Biochemist: What is the target, and where is the site?

Structural biologist: It is a bacterial WYL domain-containing protein, possibly just one domain of it. Our nanobody is modelled against a patch of helices, strands and loops. All structures and binding effects here are computed, not measured.

Biochemist: Numbering runs sequentially along each chain, without an antibody scheme.

Target: MADTYEIIANAIRNKQQIIATYDGHERELCPHSLGTKNGTLQCLFYQFGGYSSKGKIEPGSSNNWRCLSLSKLSNVKTRDGNWYTAYNHSRPNSCIDNVEIEVTS

Starting nanobody: DVQLVESGGGLVQPGGSLRLSCAASESDFEFMFLAWYRQGPGEQRELVAVITFNGRTKYADSVKGRFTISRDNAKNMVYLLMSNLRPEDTAVYYCNRWKGTPWGQGTQVTVSS

Computed backbone of the complex, before any changes:
Amino acid sequence: MADTYEIIANAIRNKQQIIATYDGHERELCPHSLGTKNGTLQCLFYQFGGYSSKGKIEPGSSNNWRCLSLSKLSNVKTRDGNWYTAYNHSRPNSCIDNVEIEVTS
Amino acid sequence: DVQLVESGGGLVQPGGSLRLSCAASESDFEFMFLAWYRQGPGEQRELVAVITFNGRTKYADSVKGRFTISRDNAKNMVYLLMSNLRPEDTAVYYCNRWKGTPWGQGTQVTVSS
């Protein structure tokens, strides 16, 4: 648990990718913002690969933002690689109401 | 959702101490920021203290140096140690996730000479 937070926090600081399992799907993610929503730890990720309940991921799409609870992540690993975000750079603003760490541009 | 139950309130003289307890019934406790709030007679509920999932703390100016928030993740407990109590600390004290709802019953603290 504390390891998951620190892994994601460091990935944000270093612009590293995250590979993790969430809701039974292995996901390739770029963490953008880590904090809390209503007191519960969450992270805003851009998913650039793997699968979700919506099926396979289309690169660059604004539909790839994922607001994921840290308590439901497993097998969390970092990886160096390209940084991915939406083509229009839009981010949802409803995922986190108290930001702890956010990616710098 | 997490259910949070406050206890440990009571009547105490000025300058006294109390420790409030808050028991959580859910398994997600270790992923939560927890807070104590209070509401005095005829007043709005106000934030007293916050503790992050990993133990960092923040306090209202009115209680800094007198109150200590702590947590025990093994027991799913949050505590508020109140020292050097003053009449203006009289309130119902509530435990909740930071910015969370709904509210529990609270625990009454009365500081009276």

Does R97S, in the binder's CDR3, loosen its hold? Arg97 hydrogen-bonds to target Thr40 and the backbone of Asn38.

Structural biologist: Yes, the predicted hold is far weaker, with no reliable placement. Serine is probably too short to reach those partners.

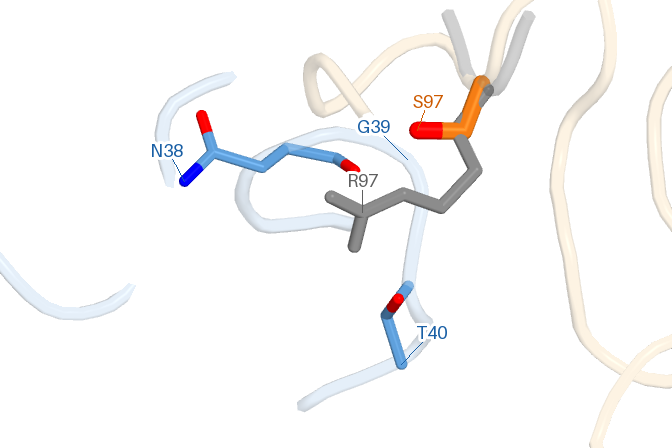
R97S overlaid on the earlier pose near target Asn38, Gly39 and Thr40, with the old side chain gray, the new orange and target residues blue. In every panel, a dashed line is a polar contact in that particular model; the description keeps to bonds found in a majority of the models.

Biochemist: Is R97E, replacing the same hydrogen-bonding arginine, favourable?

Structural biologist: No, it is predicted to be highly unfavourable, and the pose is uncertain. Glutamate cannot donate hydrogen bonds as arginine does, which may explain it.

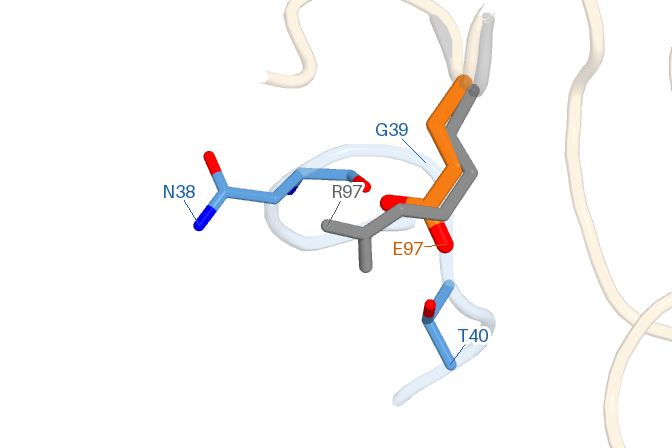
R97E overlaid on the earlier pose near target Asn38, Gly39 and Thr40.

Biochemist: Would F53M strengthen binding? Phe53, in CDR2, rests against target Met1, Tyr5 and Leu41.

Structural biologist: No, predicted binding weakens sharply, without a dependable pose. Methionine is hydrophobic too, so the flat ring may be what matters.

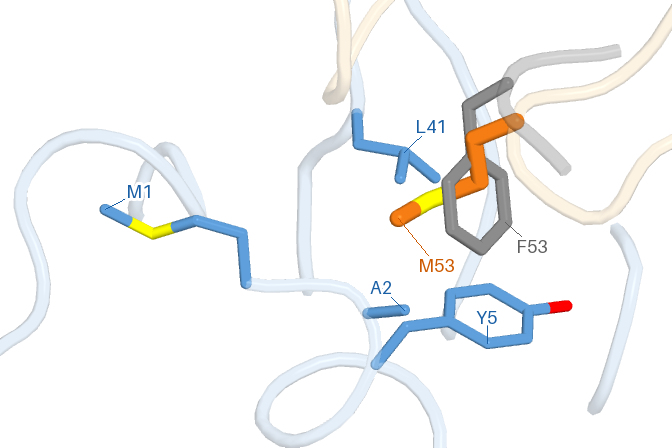
F53M with target Met1, Ala2, Tyr5 and Leu41.

Biochemist: Does W98Y reduce the hold? Trp98, in CDR3, lies against target Asn98 and shares a backbone hydrogen bond with Gly39.

Structural biologist: No, the predicted hold becomes firmer, making this the best design so far. Tyrosine keeps both interactions, while binder Phe33 loses contact with target Leu41. The contacts don't explain the gain.

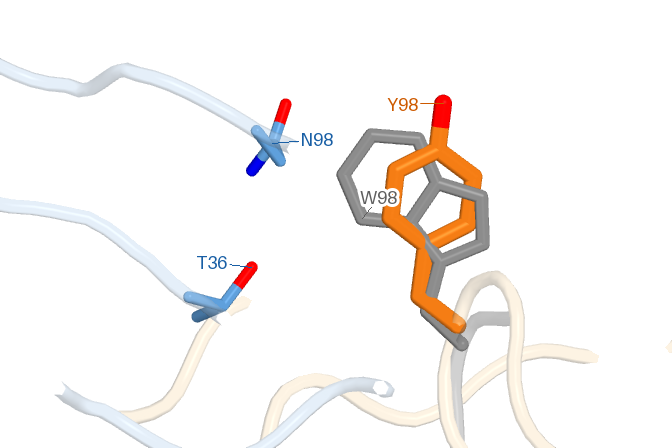
W98Y with target Thr36 and Asn98.

Biochemist: Are D28G, R56V and G100D favourable together? Binder Asp28 grazes target Ser71, Arg56 forms a salt bridge with target Glu100, and binder Gly100 brushes Asn38.

Structural biologist: No, this candidate is predicted to be far worse and has no trustworthy pose. Losing the salt bridge could contribute, but no mutation is isolated.

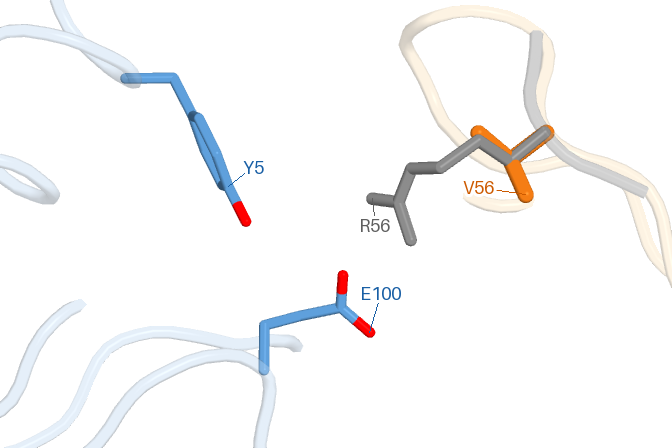
R56V with target Tyr5 and Glu100.

Biochemist: If the binder carried F53G, would binding strengthen? Phe53 now meets target Ala2, Tyr5 and Leu41.

Structural biologist: No, it is expected to weaken greatly, with no convincing placement. Removing the ring presumably leaves that hydrophobic surface uncovered.

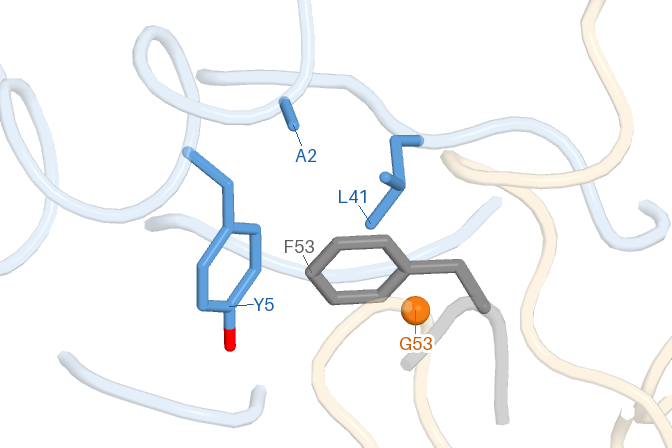
F53G with target Ala2, Tyr5 and Leu41.

Biochemist: Does F33P loosen the hold? Phe33, in CDR1, contacts target Thr36 and Glu100, and its backbone hydrogen-bonds to that of Gly39.

Structural biologist: Yes, the predicted hold drops steeply and the pose is unresolved. Proline lacks both the aromatic ring and a backbone NH, so packing and hydrogen bonding may both suffer.

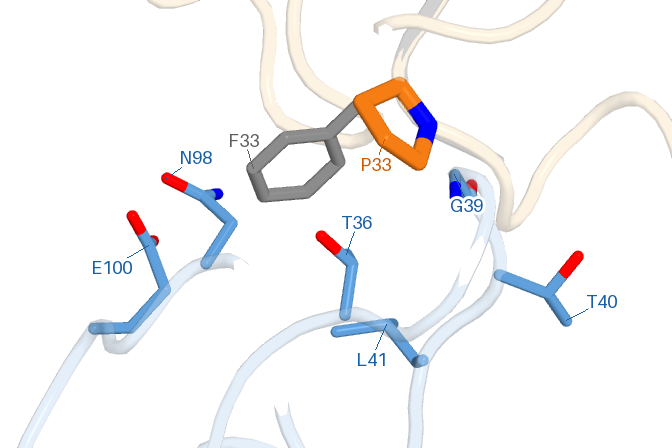
F33P overlaid on the earlier pose near target Thr36, Gly39, Leu41 and Glu100.

Biochemist: Is combining F31L, F33M and R56N favourable? Phe31, in CDR1, touches target Met1, Leu41, Leu70 and Ser71, with a backbone bond to Leu41. Phe33 meets Thr36, Gly39 and Glu100, and Arg56 pairs with Glu100.

Structural biologist: No, the prediction is strongly unfavourable, with no credible arrangement. Two rings and a salt bridge go at once, so I can't apportion the loss.

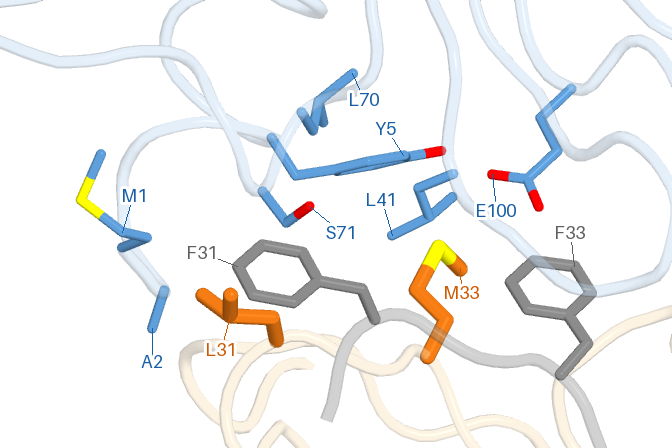
F31L and F33M with target Tyr5, Leu41, Leu70, Ser71 and Glu100.

Biochemist: Would R97E strengthen binding with Tyr98 in place? Here Arg97 hydrogen-bonds just to the target's Asn38 backbone.

Structural biologist: No, predicted binding is again far weaker and the placement doubtful. A carboxylate probably makes a poor partner for a backbone carbonyl.

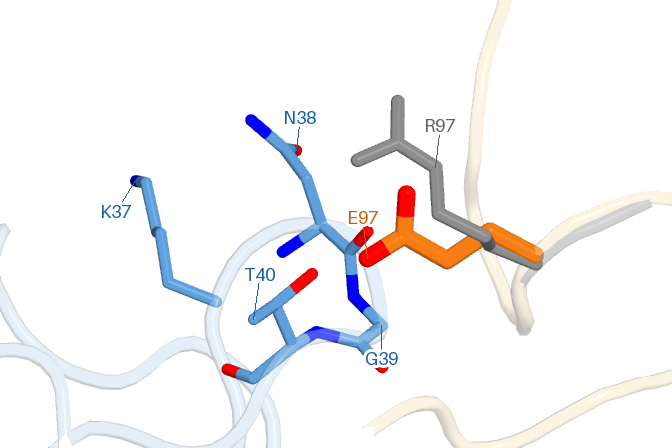
R97E overlaid on the earlier pose near target Lys37, Asn38, Gly39 and Thr40.

Biochemist: Does Y98G reduce the hold? Tyr98 leans on target Asn98 and keeps the backbone bond to Gly39.

Structural biologist: Yes, the computed hold falls a long way, and no pose is secure. Glycine could still make the backbone bond, so the ring probably supplies packing or steadies the loop.

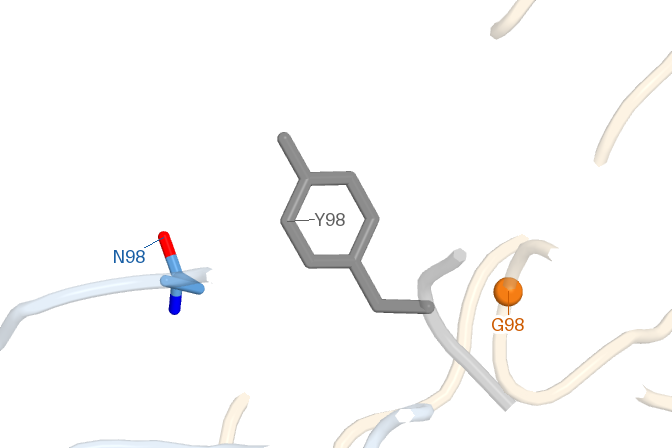
Y98G overlaid on the earlier pose near target Asn98.

Biochemist: Is F53H favourable? It replaces the ring against target Ala2, Tyr5 and Leu41.

Structural biologist: Yes, it is predicted to be highly favourable and becomes the best design so far, retaining Tyr98. His53 still contacts Tyr5 and Leu41 and adds a hydrogen bond to target Asp3. Elsewhere, binder Asp28 and Arg56 gain hydrogen bonds to Ser71 and Tyr5 respectively, Phe33 regains Leu41, and Glu30 and Phe31 leave Met1. Histidine seems to preserve the flat shape that methionine and glycine lack while adding polarity.

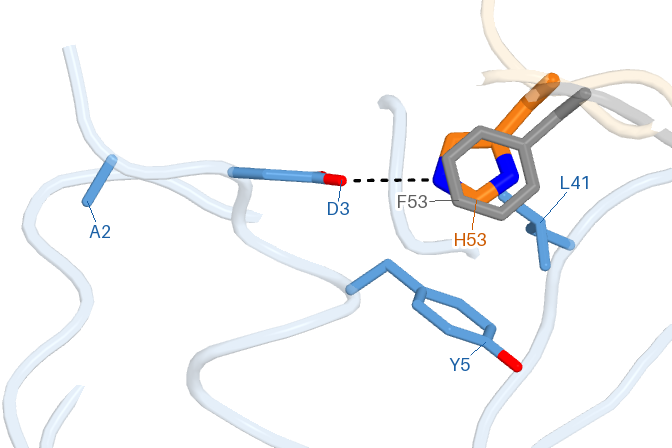
F53H with target Ala2, Asp3, Tyr5 and Leu41.

Biochemist: Would K99H strengthen binding? Lys99, in CDR3, only skims target Asn38, Asp97 and Asn98.

Structural biologist: No, predicted binding weakens drastically, leaving the pose in doubt. Such light contacts hardly explain that, though lysine's charge may suit nearby Asp97.

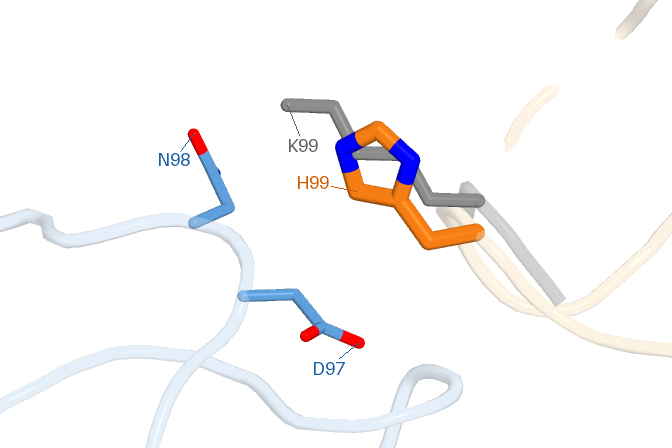
K99H with target Asp97 and Asn98.

Biochemist: Does K99A, shortening that lightly touching lysine, loosen the hold?

Structural biologist: Yes, the predicted hold is reduced, though less than with histidine. Ala99 grazes only target Asn38, and binder Phe31 loses its packing against Leu41. Both replacements give up reach and positive charge, and histidine may also fit awkwardly.

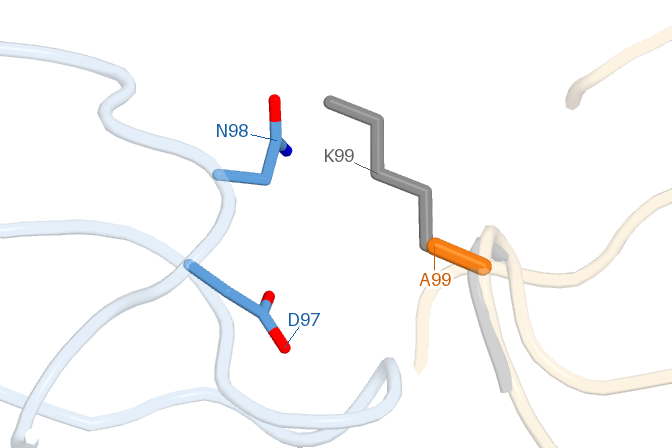
K99A with target Asp97 and Asn98.

Biochemist: Are D28A, M32V and F33L favourable together in CDR1? Asp28 hydrogen-bonds to target Ser71, and Met32 brushes Gly39 and Thr40. Phe33 contacts Thr36, Leu41 and Glu100, with its backbone bond to Gly39.

Structural biologist: No, they are predicted to be very unfavourable, with no reliable pose. Losing the hydrogen-bonding aspartate or the ring might be responsible, but the effects can't be separated.

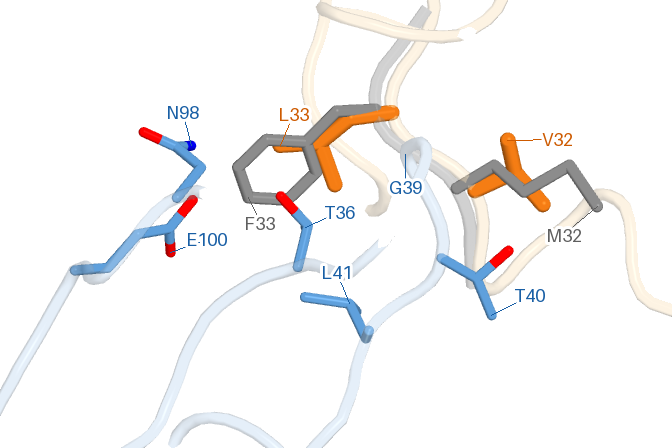
F33L and M32V with target Thr36, Gly39, Thr40, Leu41 and Glu100.

Biochemist: If the binder carried R97Y, would binding strengthen? Arg97 now lies against target Asn38 and hydrogen-bonds to its backbone.

Structural biologist: No, it is expected to weaken severely, and the placement is unclear. Like serine and glutamate, tyrosine probably cannot match arginine's combination of reach, positive charge and hydrogen-bond donors.

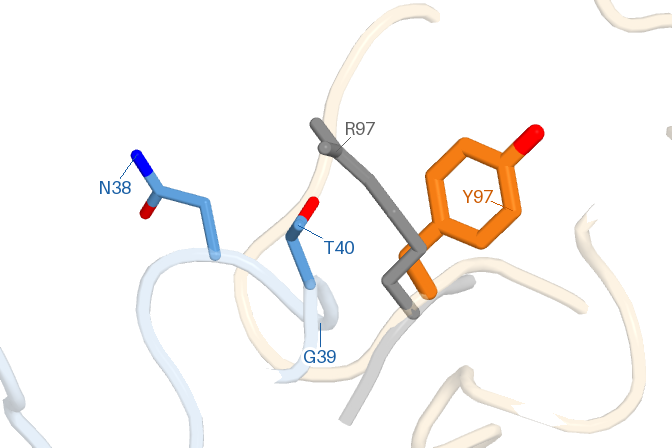
R97Y with target Asn38, Gly39 and Thr40.

Biochemist: Does F31R reduce the hold? Phe31 nestles against target Leu41, Leu70 and Ser71, with a backbone bond to Leu41.

Structural biologist: Yes, the predicted hold is much poorer, without a settled pose. A charged side chain likely sits badly against two leucines.

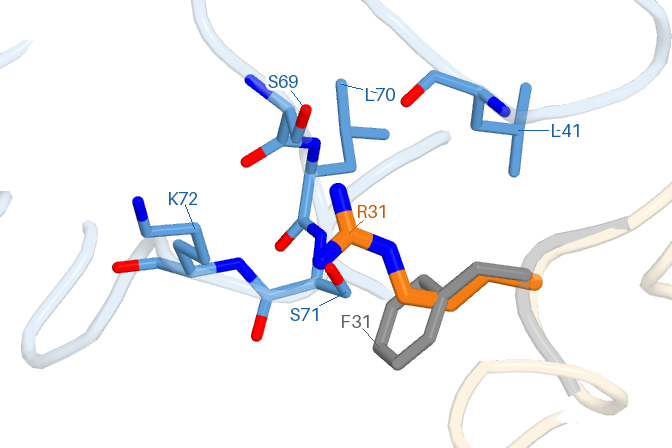
F31R overlaid on the earlier pose near target Leu41, Leu70, Ser71 and Lys72.

Biochemist: Is combining F31Y, M32T and G100N favourable? Phe31 has those same contacts, Met32 skims target Gly39 and Thr40, and binder Gly100 grazes Asn38.

Structural biologist: Yes, the prediction is favourable, and this becomes the best design so far. Tyr31 and Thr32 keep their predecessors' contacts, while Asn100 settles against Asn38. Binder Arg97 regains its hydrogen bond to target Thr40, and binder Thr101 loses a backbone hydrogen bond to Asn38. Fuller contact with that target loop may help, but no single mutation can take the credit.

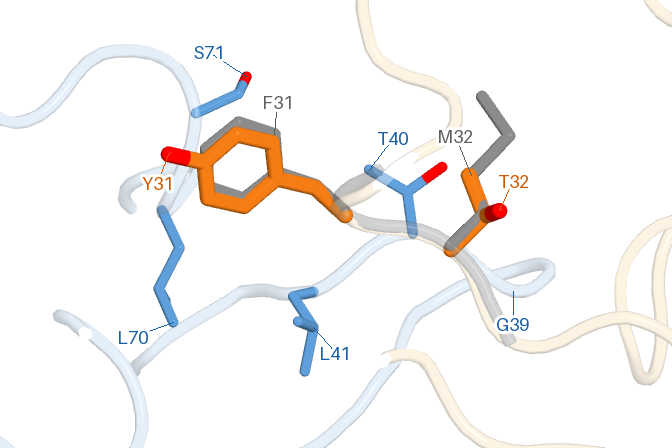
F31Y and M32T with target Gly39, Thr40, Leu41, Leu70 and Ser71.

Biochemist: Which design is best overall?

Structural biologist: That one, carrying F31Y, M32T, F53H, W98Y and G100N. It is predicted to bind far better than the start, with a confidently modelled interface.

Final nanobody: DVQLVESGGGLVQPGGSLRLSCAASESDFEYTFLAWYRQGPGEQRELVAVITHNGRTKYADSVKGRFTISRDNAKNMVYLLMSNLRPEDTAVYYCNRYKNTPWGQGTQVTVSS

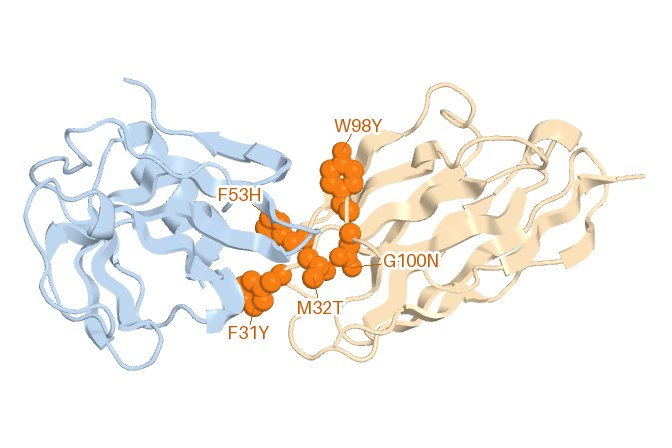
The whole final complex, with the target pale blue, the binder pale orange and side chains differing from the start as orange spheres.

Biochemist: What does this target want from a binder?

Structural biologist: The predictions favor rings at four binder positions: Tyr31 against target Leu41, Leu70 and Ser71; Phe33 against Thr36, Leu41 and Glu100; His53 against Tyr5 and Leu41; and Tyr98 against Asn98. The Asp3 hydrogen bond from His53 is absent from the final model, so it may be dispensable. Backbone hydrogen bonds tie binder positions 33 and 98 to target Gly39, and position 31 to Leu41.

They also favor long, positive side chains: Arg97 reaching target Asn38 and Thr40, and Lys99, which in the final model bonds to the backbone of target Asp97. Binder Arg56 pairs with target Glu100, Asp28 bonds to Ser71, and Asn100 contacts Asn38, although none of these three is changed alone.

The predictions argue against replacing Arg97 or Lys99, removing the rings at 53 or 98, and putting proline at 33 or arginine at 31.